The starting design was an 84-residue minibinder directed at a DUF3303 domain-containing protein from Rhodospirillales, against which it had no reliably modelled position. All structures and outcomes here were computed, and none was measured in an assay.

Target sequence: MKNYIATHSFFSEKLKADCFEAIGSMSEGEIASSMTGERAICQMTWHDGGIGMEMVCWWKAESPDAIIDQLGDMNSFFTTESKELDQTIDFNAMRG

Starting binder sequence: SRSVAELLRNLLGRPPNYRSEEMRRDAAEVKEEFRRELAEGKLSPEEAEEALRQFAFYVNRGNPSDPELRAIAAEVRRAVEEVQ

Modelled complex:
């Protein structure tokens, strides 16, 4: 699997609100399962609590298409741009 | 004449292996129809929301990293914000 940074851009305030409501109705286990598949596994999601119109995710995935497939119904809330990054520097590991 | 809903239904019924040029042309047509129907008051809030959901699916299935498709999506977002 490769590392990707995926940026999700909401189309409207209403779709953003619907997305956060859908996520908020799920248990932590349901959220984790929905973001975990054979071909794509979300590692982290960063967002600003709904203030802006973007969320950023780190994925380990086979391809951008695998990320889109794993997102399923979430694809109706936002567009997704994925960029492959093949090098990693873990500064927390360096700090010890 | 066609509606934004009919355009999107037809596009989503096609295989998702479009070349970027074809996708750009089709997305631009959707954008223009979206703008026109919003300006004419022909889209209810519910219809506009459904069209945005379908357009998101369309862009995501195709080539969402293409700069021109991203620009078209941004124009659609702006048009929706102007009427909300």
């Amino acid at each position: 699997m490769k590392n990707y940074i995926a940026t999700h851009s909401f189309f409207s305030e209403k779709l953003k609100a619907d997305c956060f409501e859908a996520i908020g109705s799920m248990s932590e286990g349901e959220i984790a399962s929905s973001m975990t598949g054979e071909r794509a596994i979300c590692q982290m999601t960063w967002h600003d609590g709904g203030i802006g119109m973007e969320m950023v995710c780190w994925w380990k995935a086979e391809s951008p298409d695998a990320i889109i497939d794993q997102l399923g119904d979430m694809n109706s809330f936002f567009t997704t741009e994925s960029k492959e990054l093949d090098q990693t520097i873990d500064f927390n590991a360096m700090r010890g | 004449s066609r509606s934004v809903a009919e355009l999107l239904r037809n596009l989503l019924g096609r295989p998702p292996n479009y070349r970027s040029e074809e996708m750009r042309r089709d997305a631009a047509e959707v954008k223009e129809e979206f703008r026109r129907e919003l300006a004419e008051g022909k889209l209810s809030p519910e219809e506009a929301e459904e069209a945005l959901r379908q357009f998101a699916f369309y862009v995501n299935r195709g080539n969402p990293s293409d700069p021109e498709l991203r620009a078209i999506a941004a124009e659609v977002r702006r048009a929706v914000e102007e009427v909300q």

Each trial was compared with the best design so far, called the reference. Replacements always refer to the binder.

The first trial, N60F+S65R, changed Asn60 in helix 3 and Ser65 in the following loop, neither with a known target partner. Predicted affinity decreased. The added aromatic ring and positive charge left the binder's position unresolved.

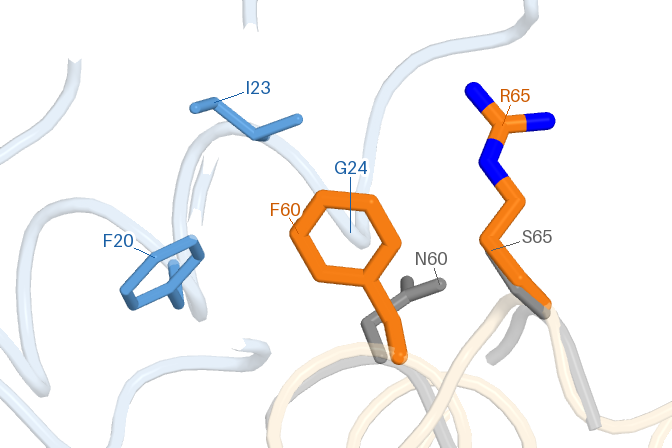
N60F+S65R near target Phe20, Ile23 and Gly24, with the old binder overlaid on the new pose, old side chains gray, new ones orange and target residues blue. These views use one predicted model apiece and draw its polar contacts as dashes; the discussion ignores those that don't recur across predictions.

E49Y+R70E placed a ring in helix 3 and reversed a charge in helix 4, again at residues without defined contacts. The pair disfavored binding in the model. No dependable interface emerged to explain why.

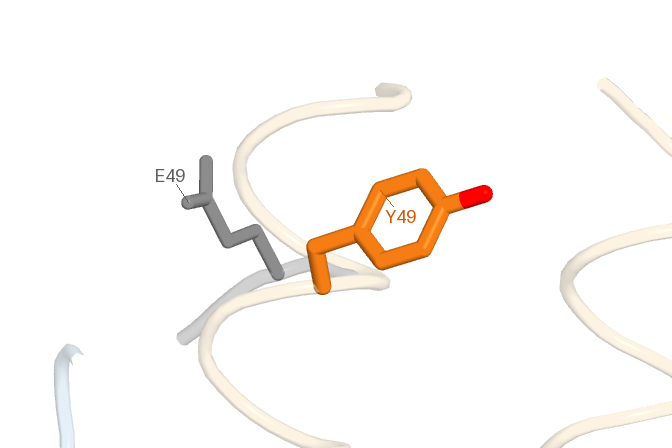
E49Y, with the old binder overlaid and no target residue close enough to draw.

R53E+F57S+V80E made helices 3 and 4 more acidic and removed two hydrophobic side chains with no established partners. Given these replacements, the binder was expected to bind worse. Its placement stayed uncertain.

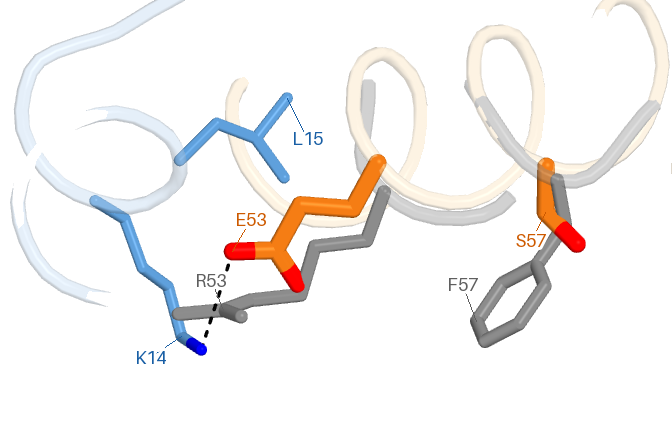
R53E+F57S near target Lys14 and Leu15, with the old binder overlaid.

A73F+R77I put larger nonpolar surfaces on helix 4, where Ala73 and Arg77 had no assignable contacts. The variant was predicted to bind more loosely. This added hydrophobicity did not settle the binder on a site.

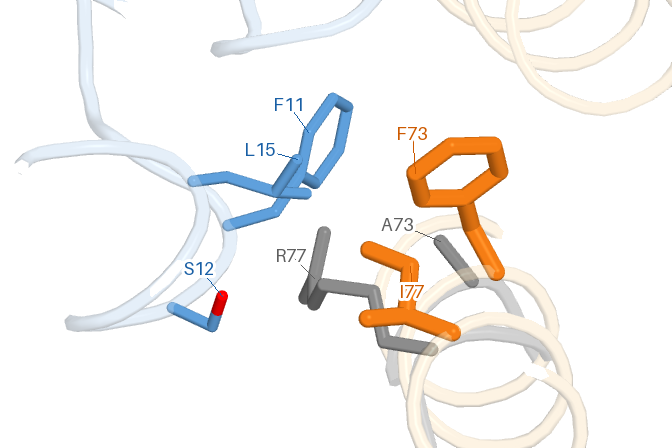
A73F+R77I near target Phe11, Ser12 and Leu15, with the old binder overlaid.

F57R+N60A+R77K exchanged a ring for a charge, trimmed Asn60 and kept position 77 basic, all without known contacts. The prediction was worse binding. The pose remained undefined, and the starting design remained the reference.

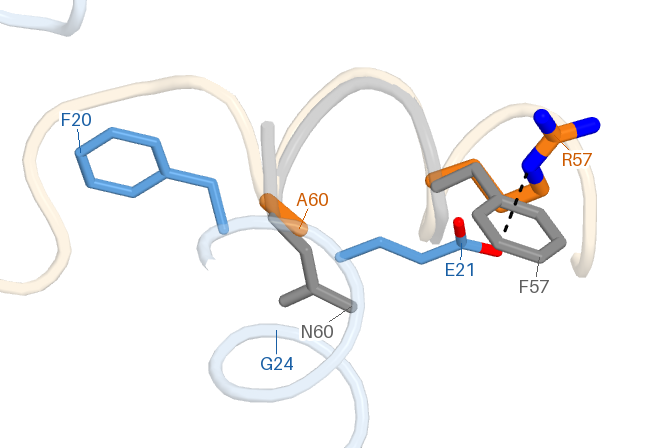
F57R+N60A near target Phe20, Glu21 and Gly24, with the old binder overlaid.

E49T+R53K+R77V shortened three charged side chains, likewise without established partners. This binder was a stronger predicted hit and became the reference. A defined interface appeared: Lys53 formed a salt bridge with target Asp73 and lay against Ser76, while Val77 met target Phe11 and Leu15. Thr49 made no persistent contact. Valine plausibly suited that nonpolar patch better than arginine, although no replacement could be credited alone.

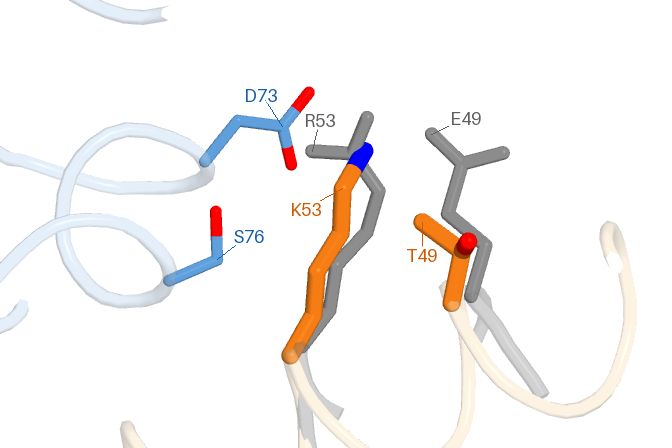
E49T+R53K with target Asp73 and Ser76, with the old binder overlaid.

A56L+F57I changed neighbors in helix 3, where Ala56 touched target Phe11 and Phe57 rested on target Ile68. Predicted affinity rose greatly, and both replacements were carried forward. Leu56 reached target Ser76 as well as Phe11, and Ile57 lay against target Asn75. Binder Asn60 shifted its packing from Ile68 to Asn75, losing a hydrogen bond to the latter, and binder Pro64 moved from target Thr80 to Thr79. Leucine may have filled space that alanine left open, while the smaller isoleucine let the helix reseat.

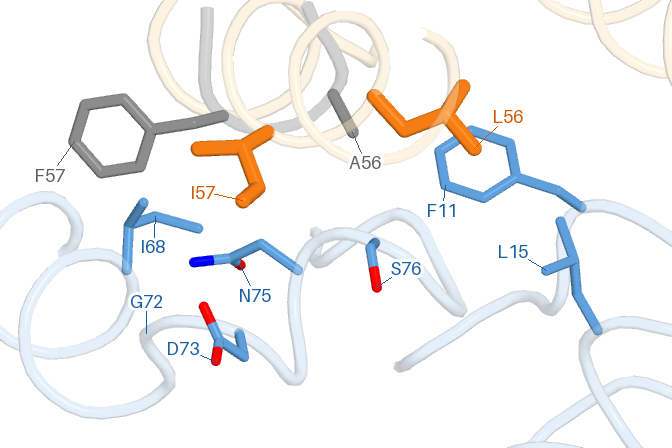
A56L+F57I among target Phe11, Leu15, Ile68, Asn75 and Ser76.

In K53Q+L56I+P64F, the outgoing Lys53 touched target Ser76, Leu56 touched Phe11 and Ser76, and Pro64 touched Thr79. The combination strongly disfavored modelled binding. Gln53 and Ile56 kept the same partners, but Phe64 only grazed target Thr80, and binder Arg70 lost a salt bridge to target Glu81. Removing proline may have loosened the loop, though the lost charge or altered branching could also have mattered.

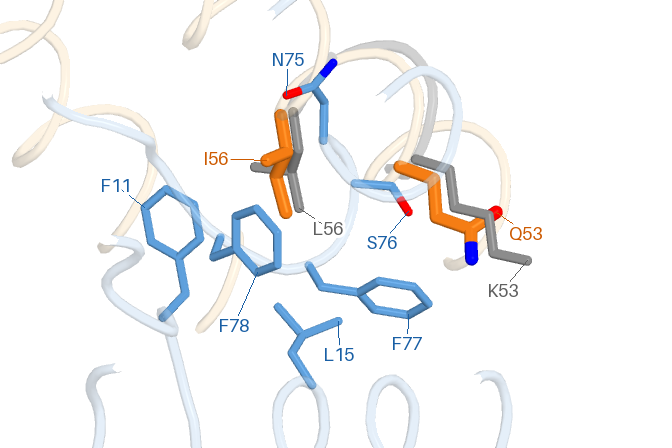
K53Q+L56I near target Phe11, Leu15, Asn75 and Ser76.

I57G+V77A cut back the side chains resting on target Asn75 and Leu15, respectively. So altered, the binder was expected to bind far worse. It no longer had a dependable pose, probably because packing was stripped from both helices at once.

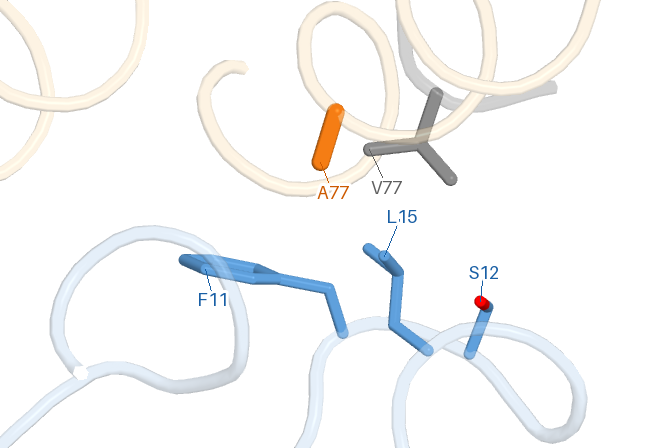
V77A near target Phe11, Ser12 and Leu15.

I57G+S65D again removed the isoleucine beside target Asn75, and changed a loop serine that skimmed target Glu81. The variant was predicted to bind much more loosely. Gly57 scarcely reached Asn75, Asp65 pressed its negative charge against target Glu81, and binder Pro64 left Thr79. Lost packing, charge repulsion and glycine's poor helix propensity were all plausible causes.

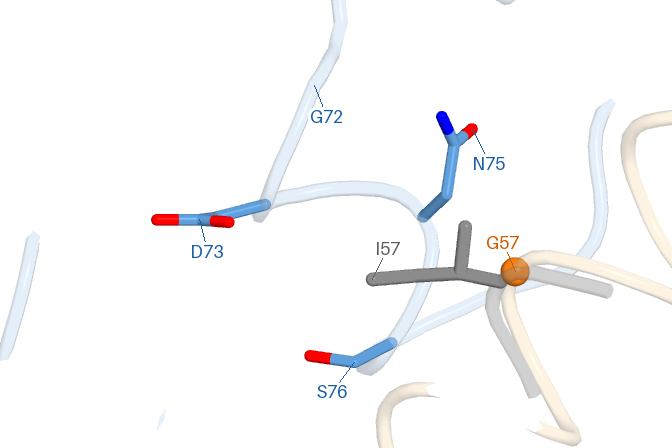
I57G near target Gly72, Asp73, Asn75 and Ser76.

K53L+L56F removed the charge beside target Ser76 and enlarged the residue lying against Phe11 and Ser76. The forecast was much worse binding. No reliable pose survived; a rigid ring may have been too bulky at 56, or leucine ill suited to the polar surroundings of 53.

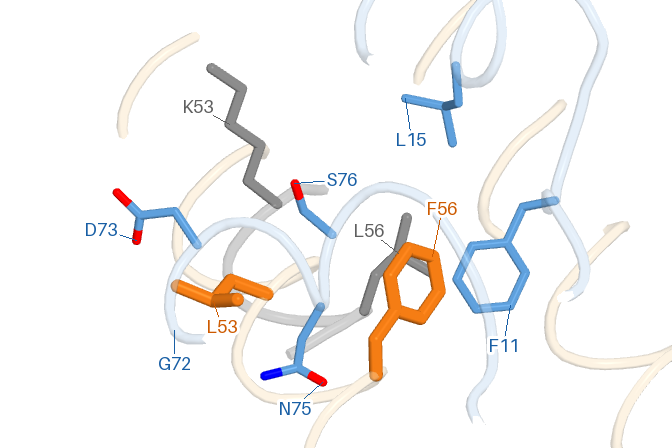
K53L+L56F near target Phe11, Leu15, Asp73 and Ser76.

K53R+L56V lengthened the basic residue at target Ser76 and shortened the leucine at Phe11 and Ser76. This binder was a far weaker predicted hit than the reference. Val56 touched Phe11 and Asn75 but not Ser76, and Arg53 only brushed target Gly72, Asp73 and Asn75. Binder Ile57 and Asn60 turned to target Ile68, with Asn60 losing its hydrogen bonds to the backbone of Asn75 and Phe78. The shorter valine may have let helix 3 slip.

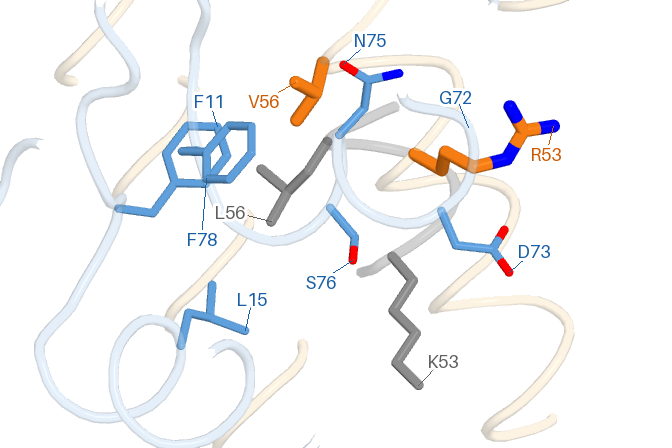
K53R+L56V near target Phe11, Gly72, Asp73, Asn75 and Ser76.

L56M+S65Y+V77Q altered the contacts with target Phe11 and Ser76, Glu81, and Leu15, respectively. Predicted affinity fell sharply. The pose became uncertain, so the cause was unclear, although polar glutamine seemed a poor partner for Leu15.

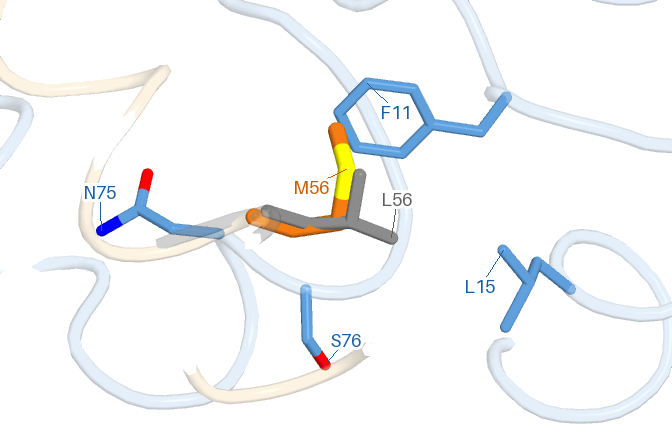
L56M near target Phe11, Leu15, Asn75 and Ser76, with the variant overlaid on the earlier pose.

N60H+P64A+A73N replaced Asn60, which hydrogen-bonded to the backbone of target Asn75, Phe78 and Thr80, along with Pro64 on Thr79 and Ala73 at the fringe of Phe11. These replacements heavily disfavored binding in the model. Yet His60 packed against target Phe11, Ile68, Asn75 and Thr79 and still hydrogen-bonded to the backbone. The Ala64 backbone bonded to Thr79, and Asn73 remained marginal. The contacts did not explain the loss.

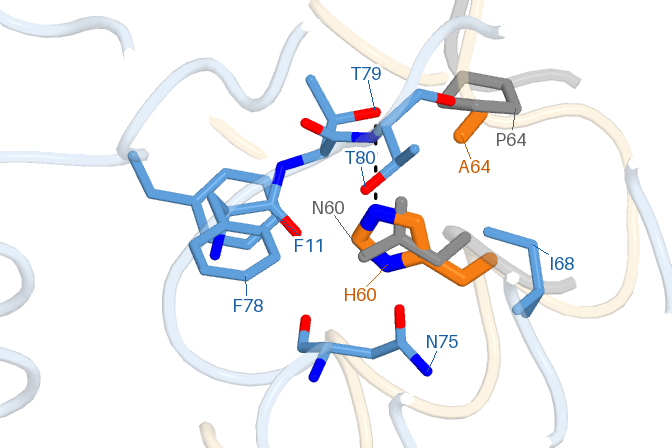
N60H+P64A among target Phe11, Ile68, Asn75, Phe78, Thr79 and Thr80.

P64K+E81T changed the proline on target Thr79 and binder Glu81, which hydrogen-bonded to target Ser12 and lay along Lys14. With this pair, the binder was expected to bind far worse. Its placement became unreliable, perhaps because threonine lacked glutamate's reach and charge, or because the loop lost rigidity.

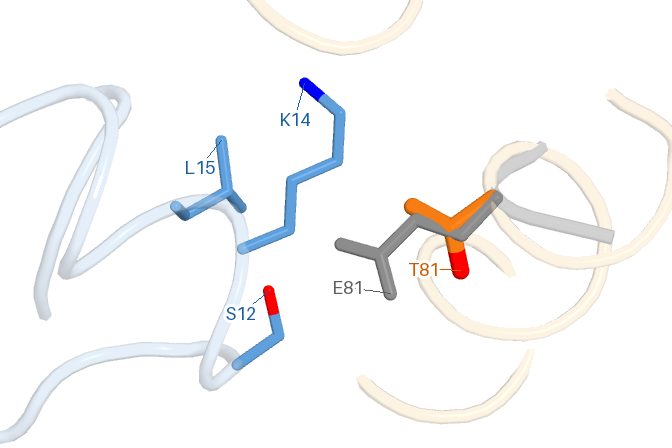
E81T near target Ser12, Lys14 and Leu15, with the variant overlaid on the earlier pose.

K53R+D66S changed the lysine against target Ser76 and a loop aspartate with no lasting target contact. The variant was predicted to bind more tightly and became the reference. Arg53 still lay on Ser76, Ser66 stayed clear of the target, and binder Asn60 lost its hydrogen bond to the Thr80 backbone, so the contacts did not account for the gain. Arginine was evidently tolerated here, suggesting that valine had been the liability in K53R+L56V.

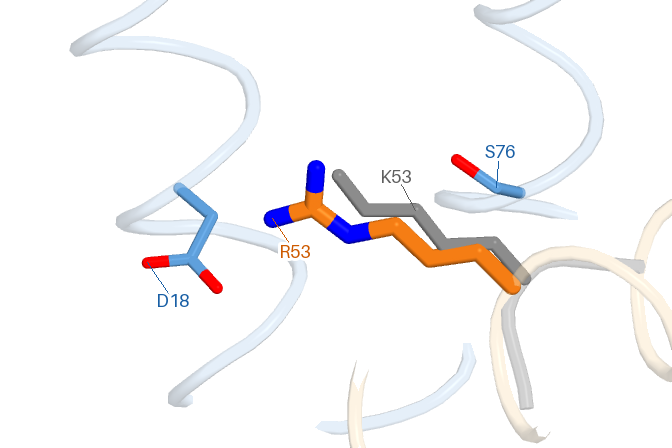
K53R near target Asp18 and Ser76.

L56K+E81D put a charge in place of the leucine on target Phe11 and Ser76, and shortened the glutamate at target Ser12 and Lys14. The prediction was much worse binding. No defined pose remained. Burying lysine against Phe11 was probably costly, and aspartate may have fallen short of Ser12.

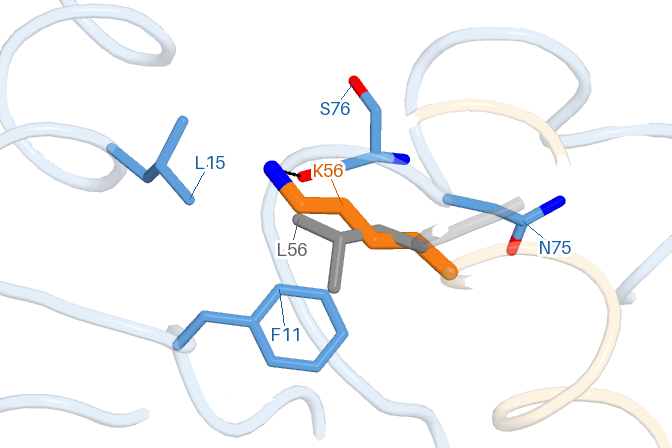
L56K near target Phe11, Leu15, Asn75 and Ser76.

The best design overall carried E49T+A56L+F57I+D66S+R77V, with position 53 returned to its original arginine. It had a confidently modelled interface and far better predicted binding than the start.

Final binder sequence: SRSVAELLRNLLGRPPNYRSEEMRRDAAEVKEEFRRELAEGKLSPEEATEALRQFLIYVNRGNPSSPELRAIAAEVVRAVEEVQ

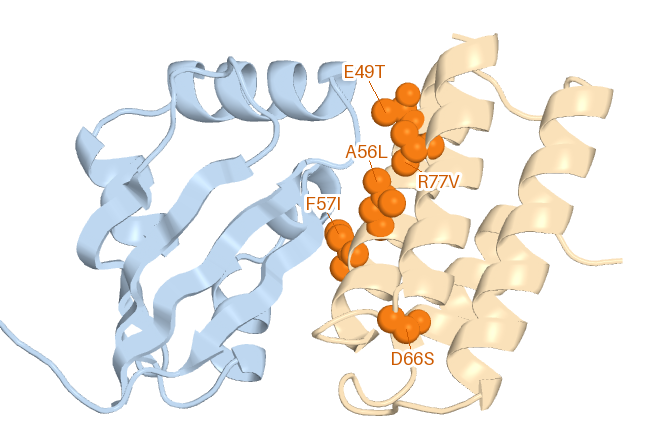
The final complex, with the target pale blue, the binder pale orange and side chains that differ from the start as orange spheres.

The predictions favored aliphatic side chains of well-matched size at the center of the interface: binder Leu56 against target Phe11 and Ser76, Ile57 against Asn75 and Ser76, and Val77 against Leu15. Around them, the favored design had a long basic residue at 53 beside target Ser76, Asn60 hydrogen-bonding to the backbone of Asn75 and Phe78, Arg70 lying on Thr79, and Glu81 reaching Ser12 and Lys14.

Once the interface had formed, the predictions disfavored variants that exchanged Leu56, even for isoleucine, valine or methionine, as well as those with glycine at 57, alanine or glutamine at 77, histidine at 60, or a shorter residue at 81. They also argued against removing Pro64 or placing an acid at 65 beside target Glu81. Every replacement was tried in combination, so these preferences for individual positions remained inferences.